# Substitutions in a nanobody against a Treponema DUF4406 protein

The target is a DUF4406 domain-containing protein from Treponema.

Target sequence: MKQLYLCGAVTKNPNYKQDFENARKRLIEADYGVISPVIFCKEDWDWNKCMRKGLEIIARNENLSIALIESEHESKGRDLELSIAKALGLEIKTVDEWVEETK

Starting nanobody, numbered sequentially along its chain: QLQLVESGGGLVQPGGSLRLSCEASGSLSSDALLAWYRQAPGKQRELVAWIFSSGVAAYADSVKGRFTISRDNAKNTVYLQMNSLRPEDTAIYYCAAIQFKEGDYDIHWGKGTPVTVSS

In silico complex, binder last:
Amino acid sequence: MKQLYLCGAVTKNPNYKQDFENARKRLIEADYGVISPVIFCKEDWDWNKCMRKGLEIIARNENLSIALIESEHESKGRDLELSIAKALGLEIKTVDEWVEETK
Amino acid sequence: QLQLVESGGGLVQPGGSLRLSCEASGSLSSDALLAWYRQAPGKQRELVAWIFSSGVAAYADSVKGRFTISRDNAKNTVYLQMNSLRPEDTAIYYCAAIQFKEGDYDIHWGKGTPVTVSS
């Protein structure tokens, strides 16, 4: 089972929890494993702690791939995650692209 | 006010080794990520390796198994041990500190130290 890390805009996106959950459900239905910041971040964590945890997960899992949630919202956190995933040579595709591969 | 000063660069033969050092002075947060980037002539600056304060480290595919990043938190110093050097490792190597602030981050750069691998 391929493991996908959900990467998307959180800052200034009031719908981010819905966006991440919708993407997660679509990917799980397509038979992927999904790691989502909305799930692993504890309620009492601030953004900085969530960000650092996400980066550690990406750094430790060389077989992890990235599922990008497309958004019009700017997000420095998303952009940093993508830059590091790219440097690590991880496969990066949009949620739609990952789902399309299974059809 | 954060300053990063690299040292240890130079000219080395293929197959040789170098050890880069970067000392941070000024305000470095205890949770900052420390990293090495490099920029070869005509190319974009690329991440080489980085290390969390926890000791978790990650490496670009091109250097895995040859380079080792480490940090000494007491000295605010990060190291890059470079072994089995190849001509394609020739670049200016930059130390970087990634510091997180209120839902954002800043990257602080050193001035760079040149490394030339030439036969």
């Amino acid at each position: 089972m391929k493991q996908l890390y959900l990467c998307g805009a959180v800052t200034k996106n009031p719908n981010y929890k819905q966006d991440f959950e919708n993407a997660r459900k679509r990917l799980i239905e397509a038979d992927y494993g999904v790691i989502s910041p909305v799930i692993f971040c504890k309620e009492d964590w601030d953004w900085n702690k969530c960000m650092r945890k996400g980066l550690e997960i990406i750094a430790r899992n060389e077989n992890l791939s990235i599922a990008l949630i497309e958004s019009e919202h700017e997000s420095k956190g998303r952009d940093l995650e993508l830059s590091i995933a790219k440097a690590l040579g991880l496969e990066i595709k949009t949620v739609d692209e990952w789902v399309e591969e299974t059809k | 006010q954060l300053q990063l000063v690299e040292s240890g660069g130079g000219l080395v033969q293929p197959g040789g080794s170098l050890r880069l050092s970067c000392e941070a002075s000024g305000s470095l947060s205890s949770d900052a990520l420390l990293a090495w980037y490099r920029q070869a002539p005509g190319k974009q600056r690329e991440l080489v390796a980085w290390i969390f304060s926890s000791g978790v480290a990650a490496y670009a595919d091109s250097v895995k198994g040859r380079f080792t990043i480490s940090r000494d938190n007491a000295k605010n110093t990060v190291y890059l041990q470079m072994n089995s050097l190849r001509p394609e490792d020739t670049a200016i190597y930059y130390c970087a500190a990634i510091q997180f602030k209120e839902g954002d981050y800043d990257i602080h750069w050193g001035k760079g130290t040149p490394v030339t691998v030439s036969s």

All structures and outcomes here are computed predictions rather than measurements, and real binding may differ.

## D31Q/F100Y

The first variant combines D31Q in CDR1 with F100Y in CDR3 and is predicted to be damaging. In the starting nanobody, Asp31 forms a salt bridge with target Arg52, while Phe100 lies against target Trp47, Asn48, Met51, Arg52, Leu55 and Leu80. The variant cannot be placed reliably on the target. Removing the charge or bringing a hydroxyl into largely nonpolar surroundings could each be responsible. The starting sequence remains the working design.

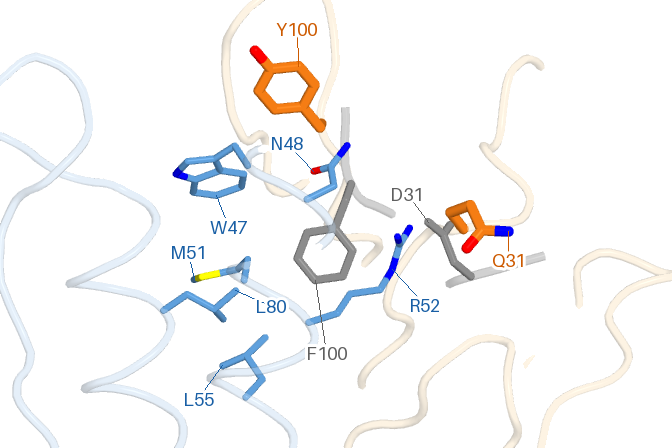
D31Q/F100Y near target Trp47, Met51, Arg52 and Leu55, with old side chains in gray, new ones in orange and target residues in blue. These views use one predicted model apiece and draw its polar contacts as dashes; the text counts only contacts that most of the models share.

## Y105V

Y105V, in CDR3, is predicted to destabilize the complex. Binder Tyr105 rests against target Lys76 and Leu80, and with valine no dependable binding geometry emerges. A short, branched side chain probably cannot cover this helical surface as the aromatic ring does. Tyrosine stays.

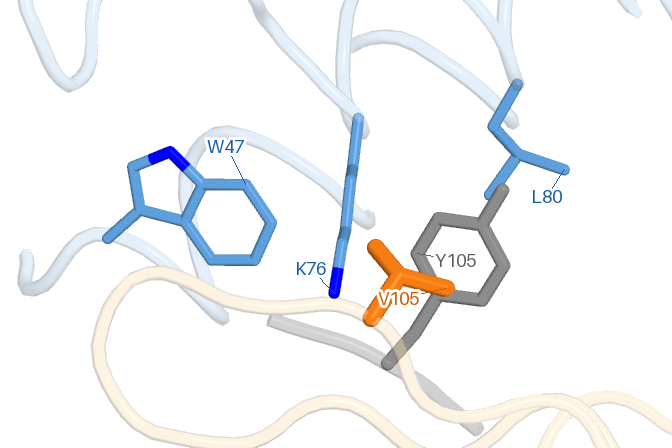
Y105V with target Trp47, Lys76 and Leu80.

## D104Y

The neighboring CDR3 substitution, D104Y, is predicted to be tolerated, with no clear gain. Binder Asp104 makes a salt bridge with target Lys76, whereas tyrosine only grazes target Trp47, Asn48 and Lys76. The ion pair therefore seems dispensable, as can happen when water competes well for both charges. The working design keeps aspartate.

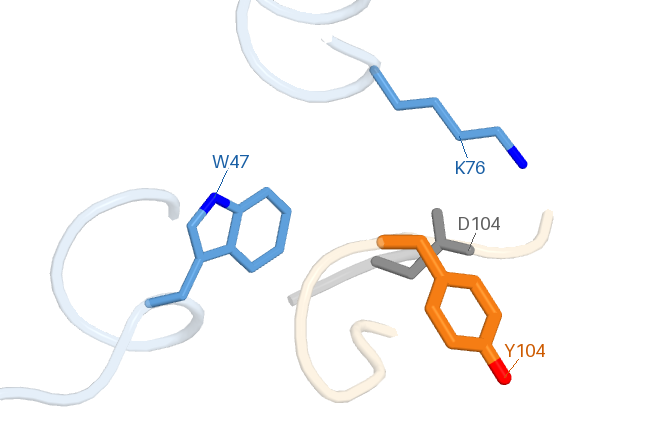
D104Y beside target Trp47 and Lys76.

## I107F

I107F, further along CDR3, is predicted to be neutral. Binder Ile107 has no persistent contact with the target, and phenylalanine reaches target Leu80. The added nonpolar contact brings no evident benefit, so the substitution is not adopted.

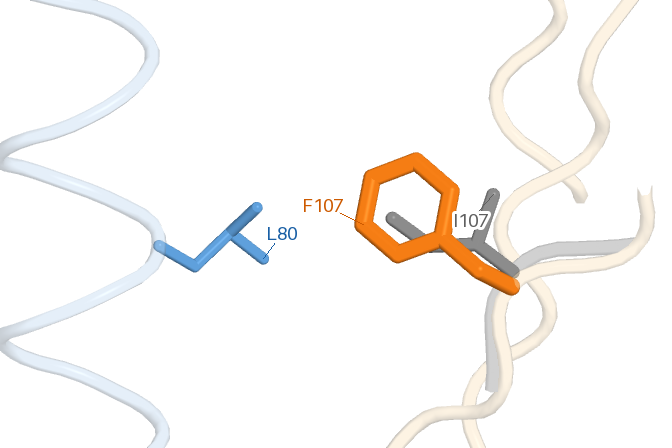
I107F and target Leu80.

## F52E

In CDR2, F52E is predicted to be damaging. The ring of binder Phe52 lies against target Leu55 and Glu56, and the glutamate variant has no reliably modelled position. A carboxylate would plausibly be a poor partner for the leucine and be repelled by the target's glutamate. The variant is set aside.

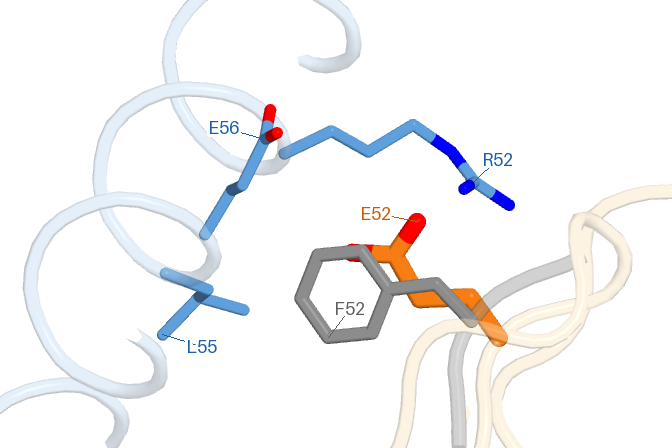
F52E with target Arg52, Leu55 and Glu56.

## L33F/S54V

Together, L33F in CDR1 and S54V in CDR2 are predicted to be tolerated, leaving stability about the same. Binder Leu33 only brushes target Leu55, while Phe33 settles against both Arg52 and Leu55. Meanwhile, binder Ser54 gives up its hydrogen bond to target Glu56, and valine supplies no lasting contact. A gain may offset a loss, or both may matter little. Neither substitution is carried forward.

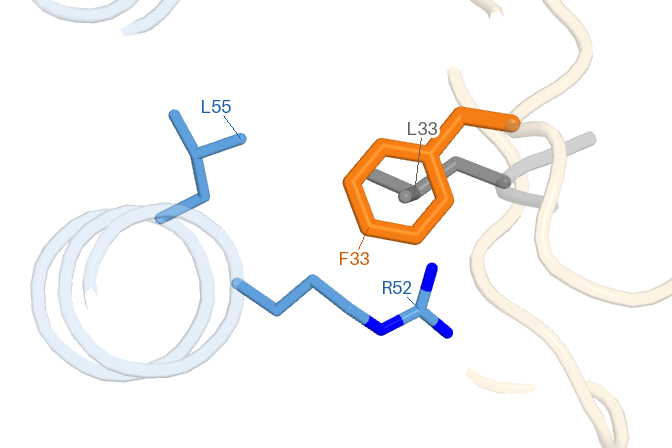
L33F beside target Arg52 and Leu55.

## S54G/F100K

Pairing S54G in CDR2 with F100K in CDR3 is predicted to destabilize the complex. Glycine removes the hydroxyl that bonds to target Glu56. Lysine replaces the ring next to target Met51 and Leu55 with a flexible, positively charged chain that target Arg52 might repel. No trustworthy arrangement emerges, and the effects of the substitutions cannot be separated. The working design is unchanged.

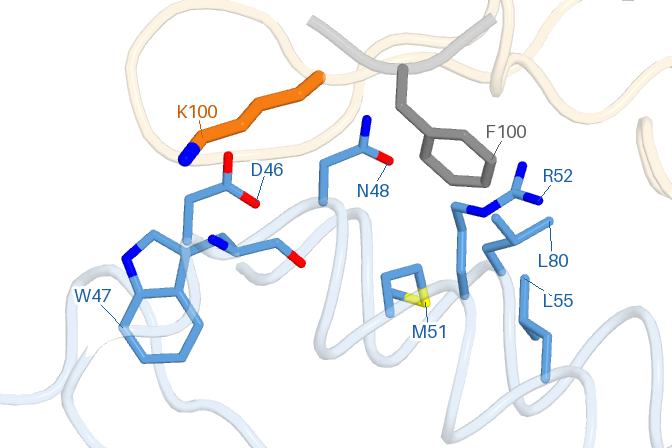
F100K among target residues including Trp47, Met51, Arg52 and Leu55.

## F52L

F52L, in CDR2, is predicted to be advantageous. Where binder Phe52 meets target Leu55 and Glu56, leucine in this model keeps only the Glu56 contact, so the contacts alone do not explain the gain. A smaller side chain that remains nonpolar may fit more easily against the helix. F52L enters the working design.

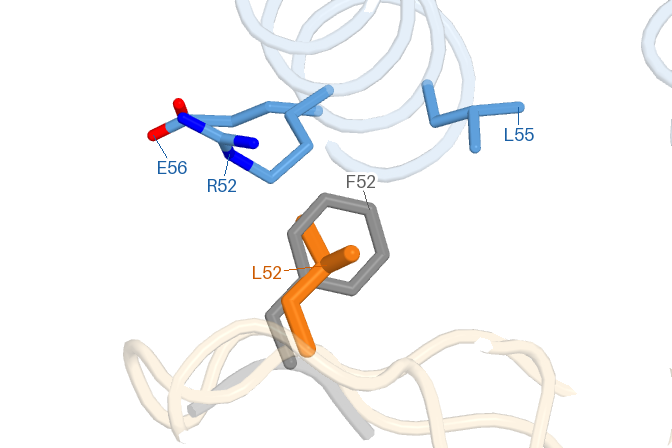
F52L with target Arg52, Leu55 and Glu56.

## W50L

W50L, also in CDR2, is predicted to stabilize the complex greatly. In the working design, Trp50 spans target Leu55, Ala59 and Ile84, whereas leucine engages just Ile84. One interpretation is that the rigid indole is too bulky for this nonpolar patch, and that leucine preserves its hydrophobic character while letting the surrounding residues seat better. A side chain that touches more of the target does not necessarily fit better. W50L is retained alongside F52L.

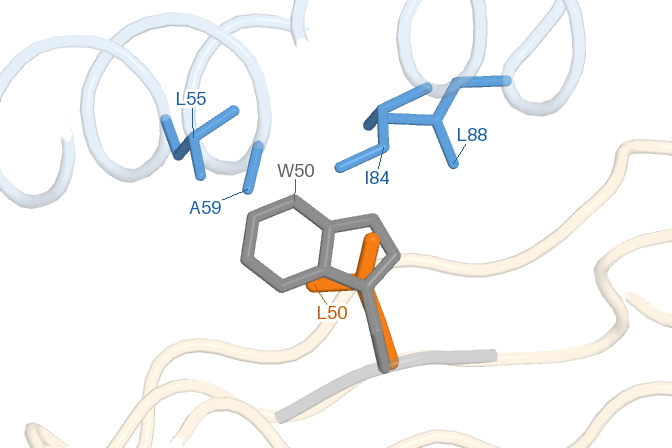
W50L with target Leu55, Ala59, Ile84 and Leu88.

## A57S/G103S

The combination of A57S in CDR2 and G103S in CDR3 is predicted to be advantageous. Both positions are peripheral: binder residue 57 skims target Ala59 before and after, and residue 103 goes from faint contact with target Trp47 and Asn48 to faint contact with Trp47 alone.

The more telling change is nearby, where the backbone of binder Phe100 gains a hydrogen bond to target Asn48. Serine is less flexible than glycine and may hold CDR3 in a suitable shape, although this variant alone cannot assign the benefit to either substitution. Both join the working design.

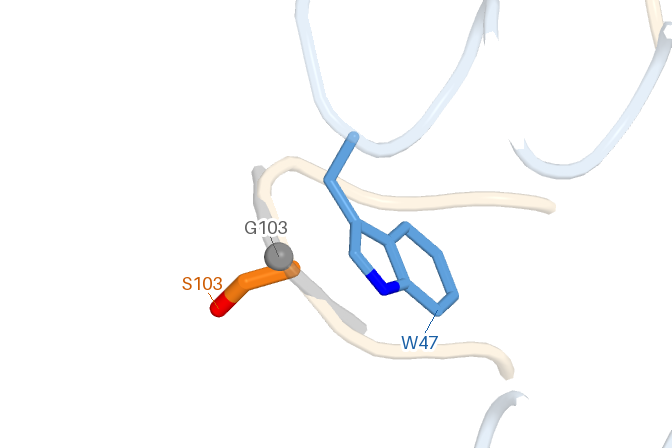
G103S beside target Trp47.

## L52Y

L52Y, in CDR2, is predicted to be severely damaging. Binder Leu52 now contacts both Leu55 and Glu56 of the target. Tyrosine keeps these contacts and adds hydrogen bonding to the target backbone there. Elsewhere, however, binder Asp31 loses a hydrogen bond that it makes to target Asn48 in the working design, and binder Val56 parts from target Ala59. As with phenylalanine, an aromatic ring may be too large here for the rest of the interface to close well. Leucine stays.

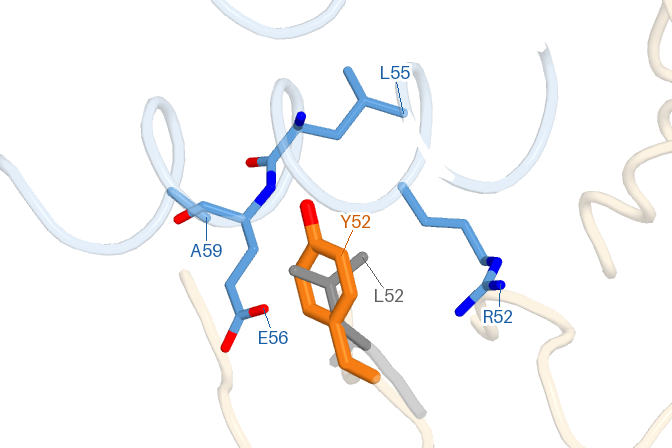
L52Y with target Arg52, Leu55, Glu56 and Ala59.

## A58L

The CDR2 substitution A58L is predicted to destabilize the complex markedly. Binder Ala58 fits against target Ala59 and Leu88, while leucine meets Ala59 and Ile84. Binder Val56 loses target Ala59, and binder Phe100 loses both its backbone hydrogen bond to target Asn48 and its contact with Leu55. Such scattered losses suggest that the larger side chain acts as a wedge where a methyl group suffices. Alanine is kept.

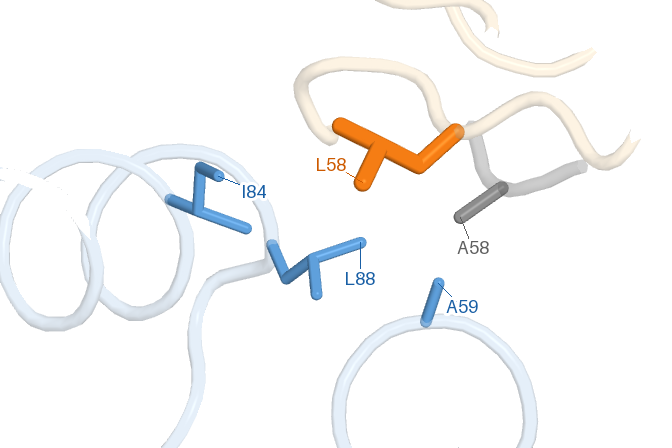
A58L with target Ala59, Ile84 and Leu88.

## I98L

In CDR3, I98L is predicted to be damaging. Either isomer contacts target Leu80, but with leucine the backbone hydrogen bond from binder Phe100 to target Asn48 disappears. Isoleucine branches closer to the main chain and may thereby support the loop conformation that this bond needs. The working design retains Ile98.

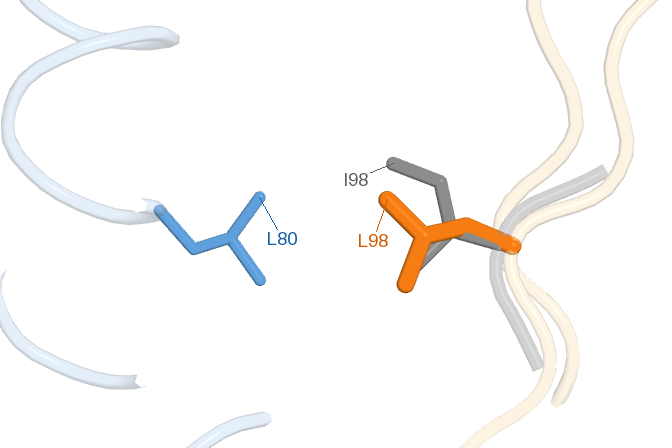
I98L beside target Leu80.

## Y105V in the current working design

Y105V, now made with the CDR2 leucines and both new serines present, is predicted to be strongly damaging. Valine still contacts target Lys76 and Leu80, and binder Phe100 even gains contacts with target Trp47 and Leu80, but binder Asp31 loses its hydrogen bond to target Asn48. The interface may be shifting around the space vacated by the ring. Valine is thus disfavored in both backgrounds and is again left out.

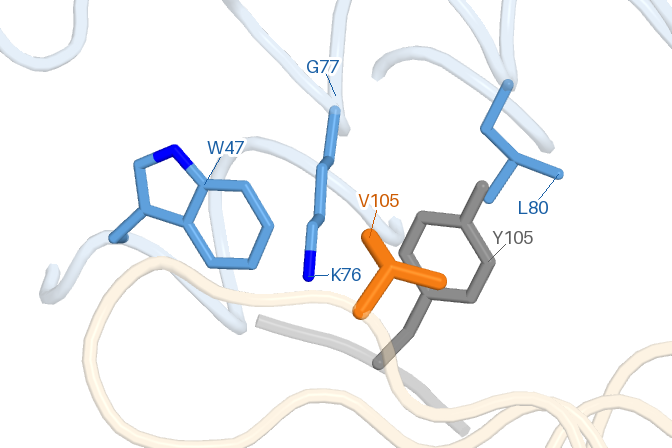
Y105V with target Trp47, Lys76, Gly77 and Leu80.

## Y105N

At the same position, Y105N is predicted to destabilize the complex substantially. Asparagine contacts target Trp47 and Leu80 instead of Lys76 and Leu80. Binder Asp31 loses its bond to target Asn48, and binder Leu52 and Val56 separate from target Leu55 and Ala59, respectively. Since smaller polar and nonpolar replacements both fare poorly, the size and flat shape of tyrosine probably matter. Tyr105 remains.

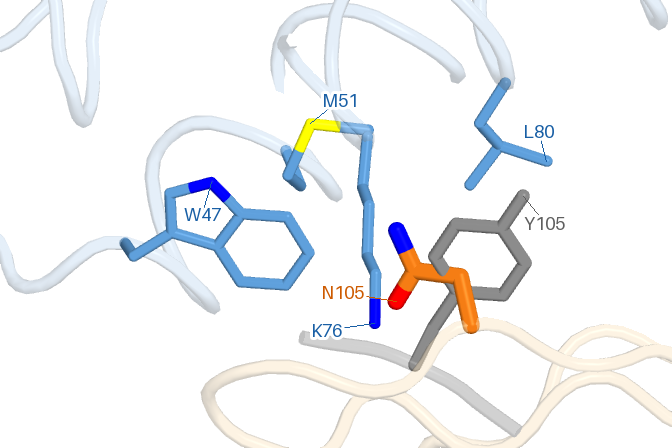
Y105N with target Trp47, Met51, Lys76 and Leu80.

## V56Y/F100R

V56Y in CDR2, combined with F100R in CDR3, is predicted to be highly damaging. In the working design, Val56 lies along target Glu56, Ala59 and Arg60, and Phe100 sits against target Asn48, Met51, Arg52 and Leu55. The variant's placement is too uncertain to define new contacts. Tyrosine could crowd the helix, and arginine would bring positive charge toward target Arg52, but neither cause is isolated. Both substitutions are discarded.

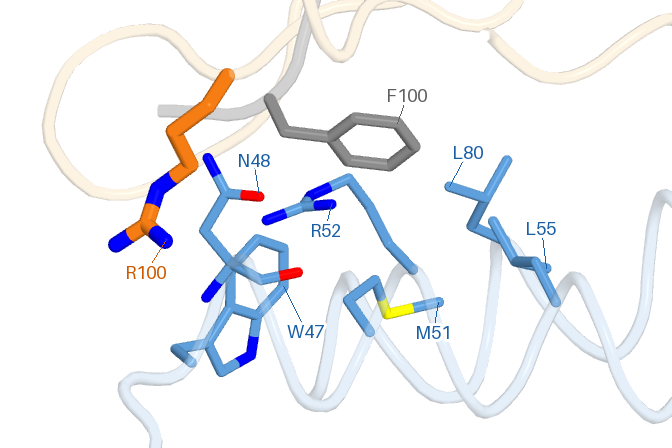
F100R, with the variant superimposed on the earlier design's pose, near target Trp47, Asn48, Met51, Arg52 and Leu55.

## S103G

S103G, which restores the original CDR3 glycine, is predicted to destabilize the complex. Binder Ser103 has only glancing contact with target Trp47, and glycine has similarly light contact with Thr11 and Trp47. Yet target Asn48 loses its hydrogen bonds to both binder Asp31 and the Phe100 backbone. Because Ser57 is still present, this reversal isolates a contribution from Ser103, probably through loop shape. Serine is retained.

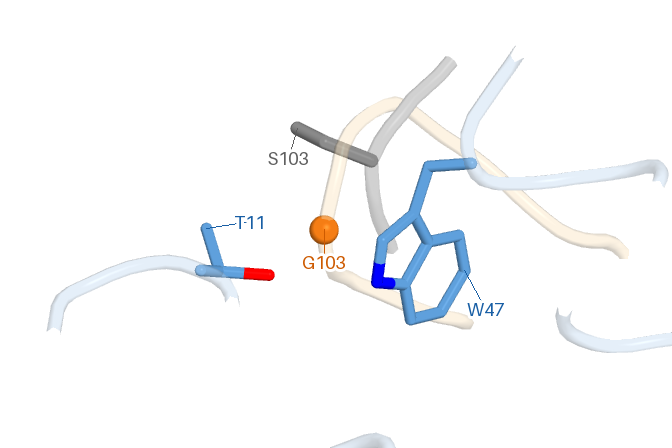
S103G with target Thr11 and Trp47.

## The final design: W50L/F52L/A57S/G103S

The best design overall carries W50L/F52L/A57S/G103S. Its interface is modelled with confidence, and it is predicted to form a much more stable complex than the starting nanobody.

Final sequence: QLQLVESGGGLVQPGGSLRLSCEASGSLSSDALLAWYRQAPGKQRELVALILSSGVSAYADSVKGRFTISRDNAKNTVYLQMNSLRPEDTAIYYCAAIQFKESDYDIHWGKGTPVTVSS

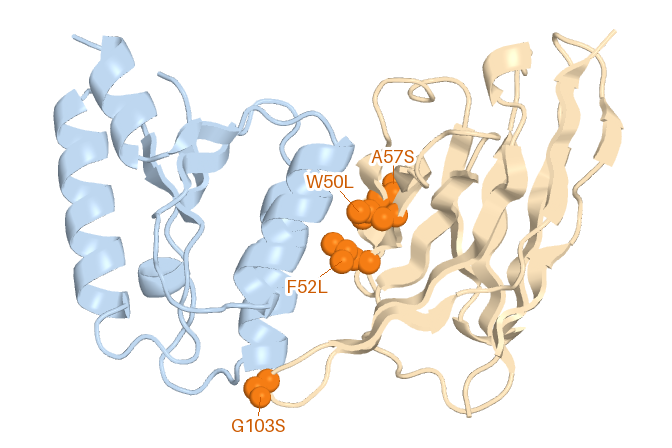
The whole final complex, with the target in pale blue, the binder in pale orange and the side chains that differ from the start as orange spheres.

## What this target wants from a binder

The predictions favor a close fit to a mostly helical target surface, where nonpolar Met51, Leu55, Ala59, Leu80, Ile84, Ala87 and Leu88 lie among charged residues. In the binder's CDR2, this means aliphatic side chains of modest size: leucine at 50 and 52 and alanine at 58, accompanied by Val56 and framework Leu47. Aromatic rings at 50 or 52, glutamate at 52 and leucine at 58 are disfavored.

In CDR3, the predictions favor keeping the rings. Tyr105 covers target Lys76 and Leu80, and smaller replacements do poorly. Phe100 covers target Asn48, Met51, Arg52 and Leu55, and every variant with a more polar or charged residue there is worse, although each also carries a second substitution. Ile98 and Ser103 appear to support the loop's shape, while the separate value of Ser57 in CDR2 is unknown.

Among polar contacts, the hydrogen bonds from binder Asp31 and the Phe100 backbone to target Asn48 seem most worth preserving, since their loss repeatedly accompanies poorer predictions. Asp31 also pairs with target Arg52, whereas the salt bridge from binder Asp104 to target Lys76 appears replaceable in the starting design. Above all, the predictions disfavor added bulk that gains a local contact at the expense of the fit elsewhere.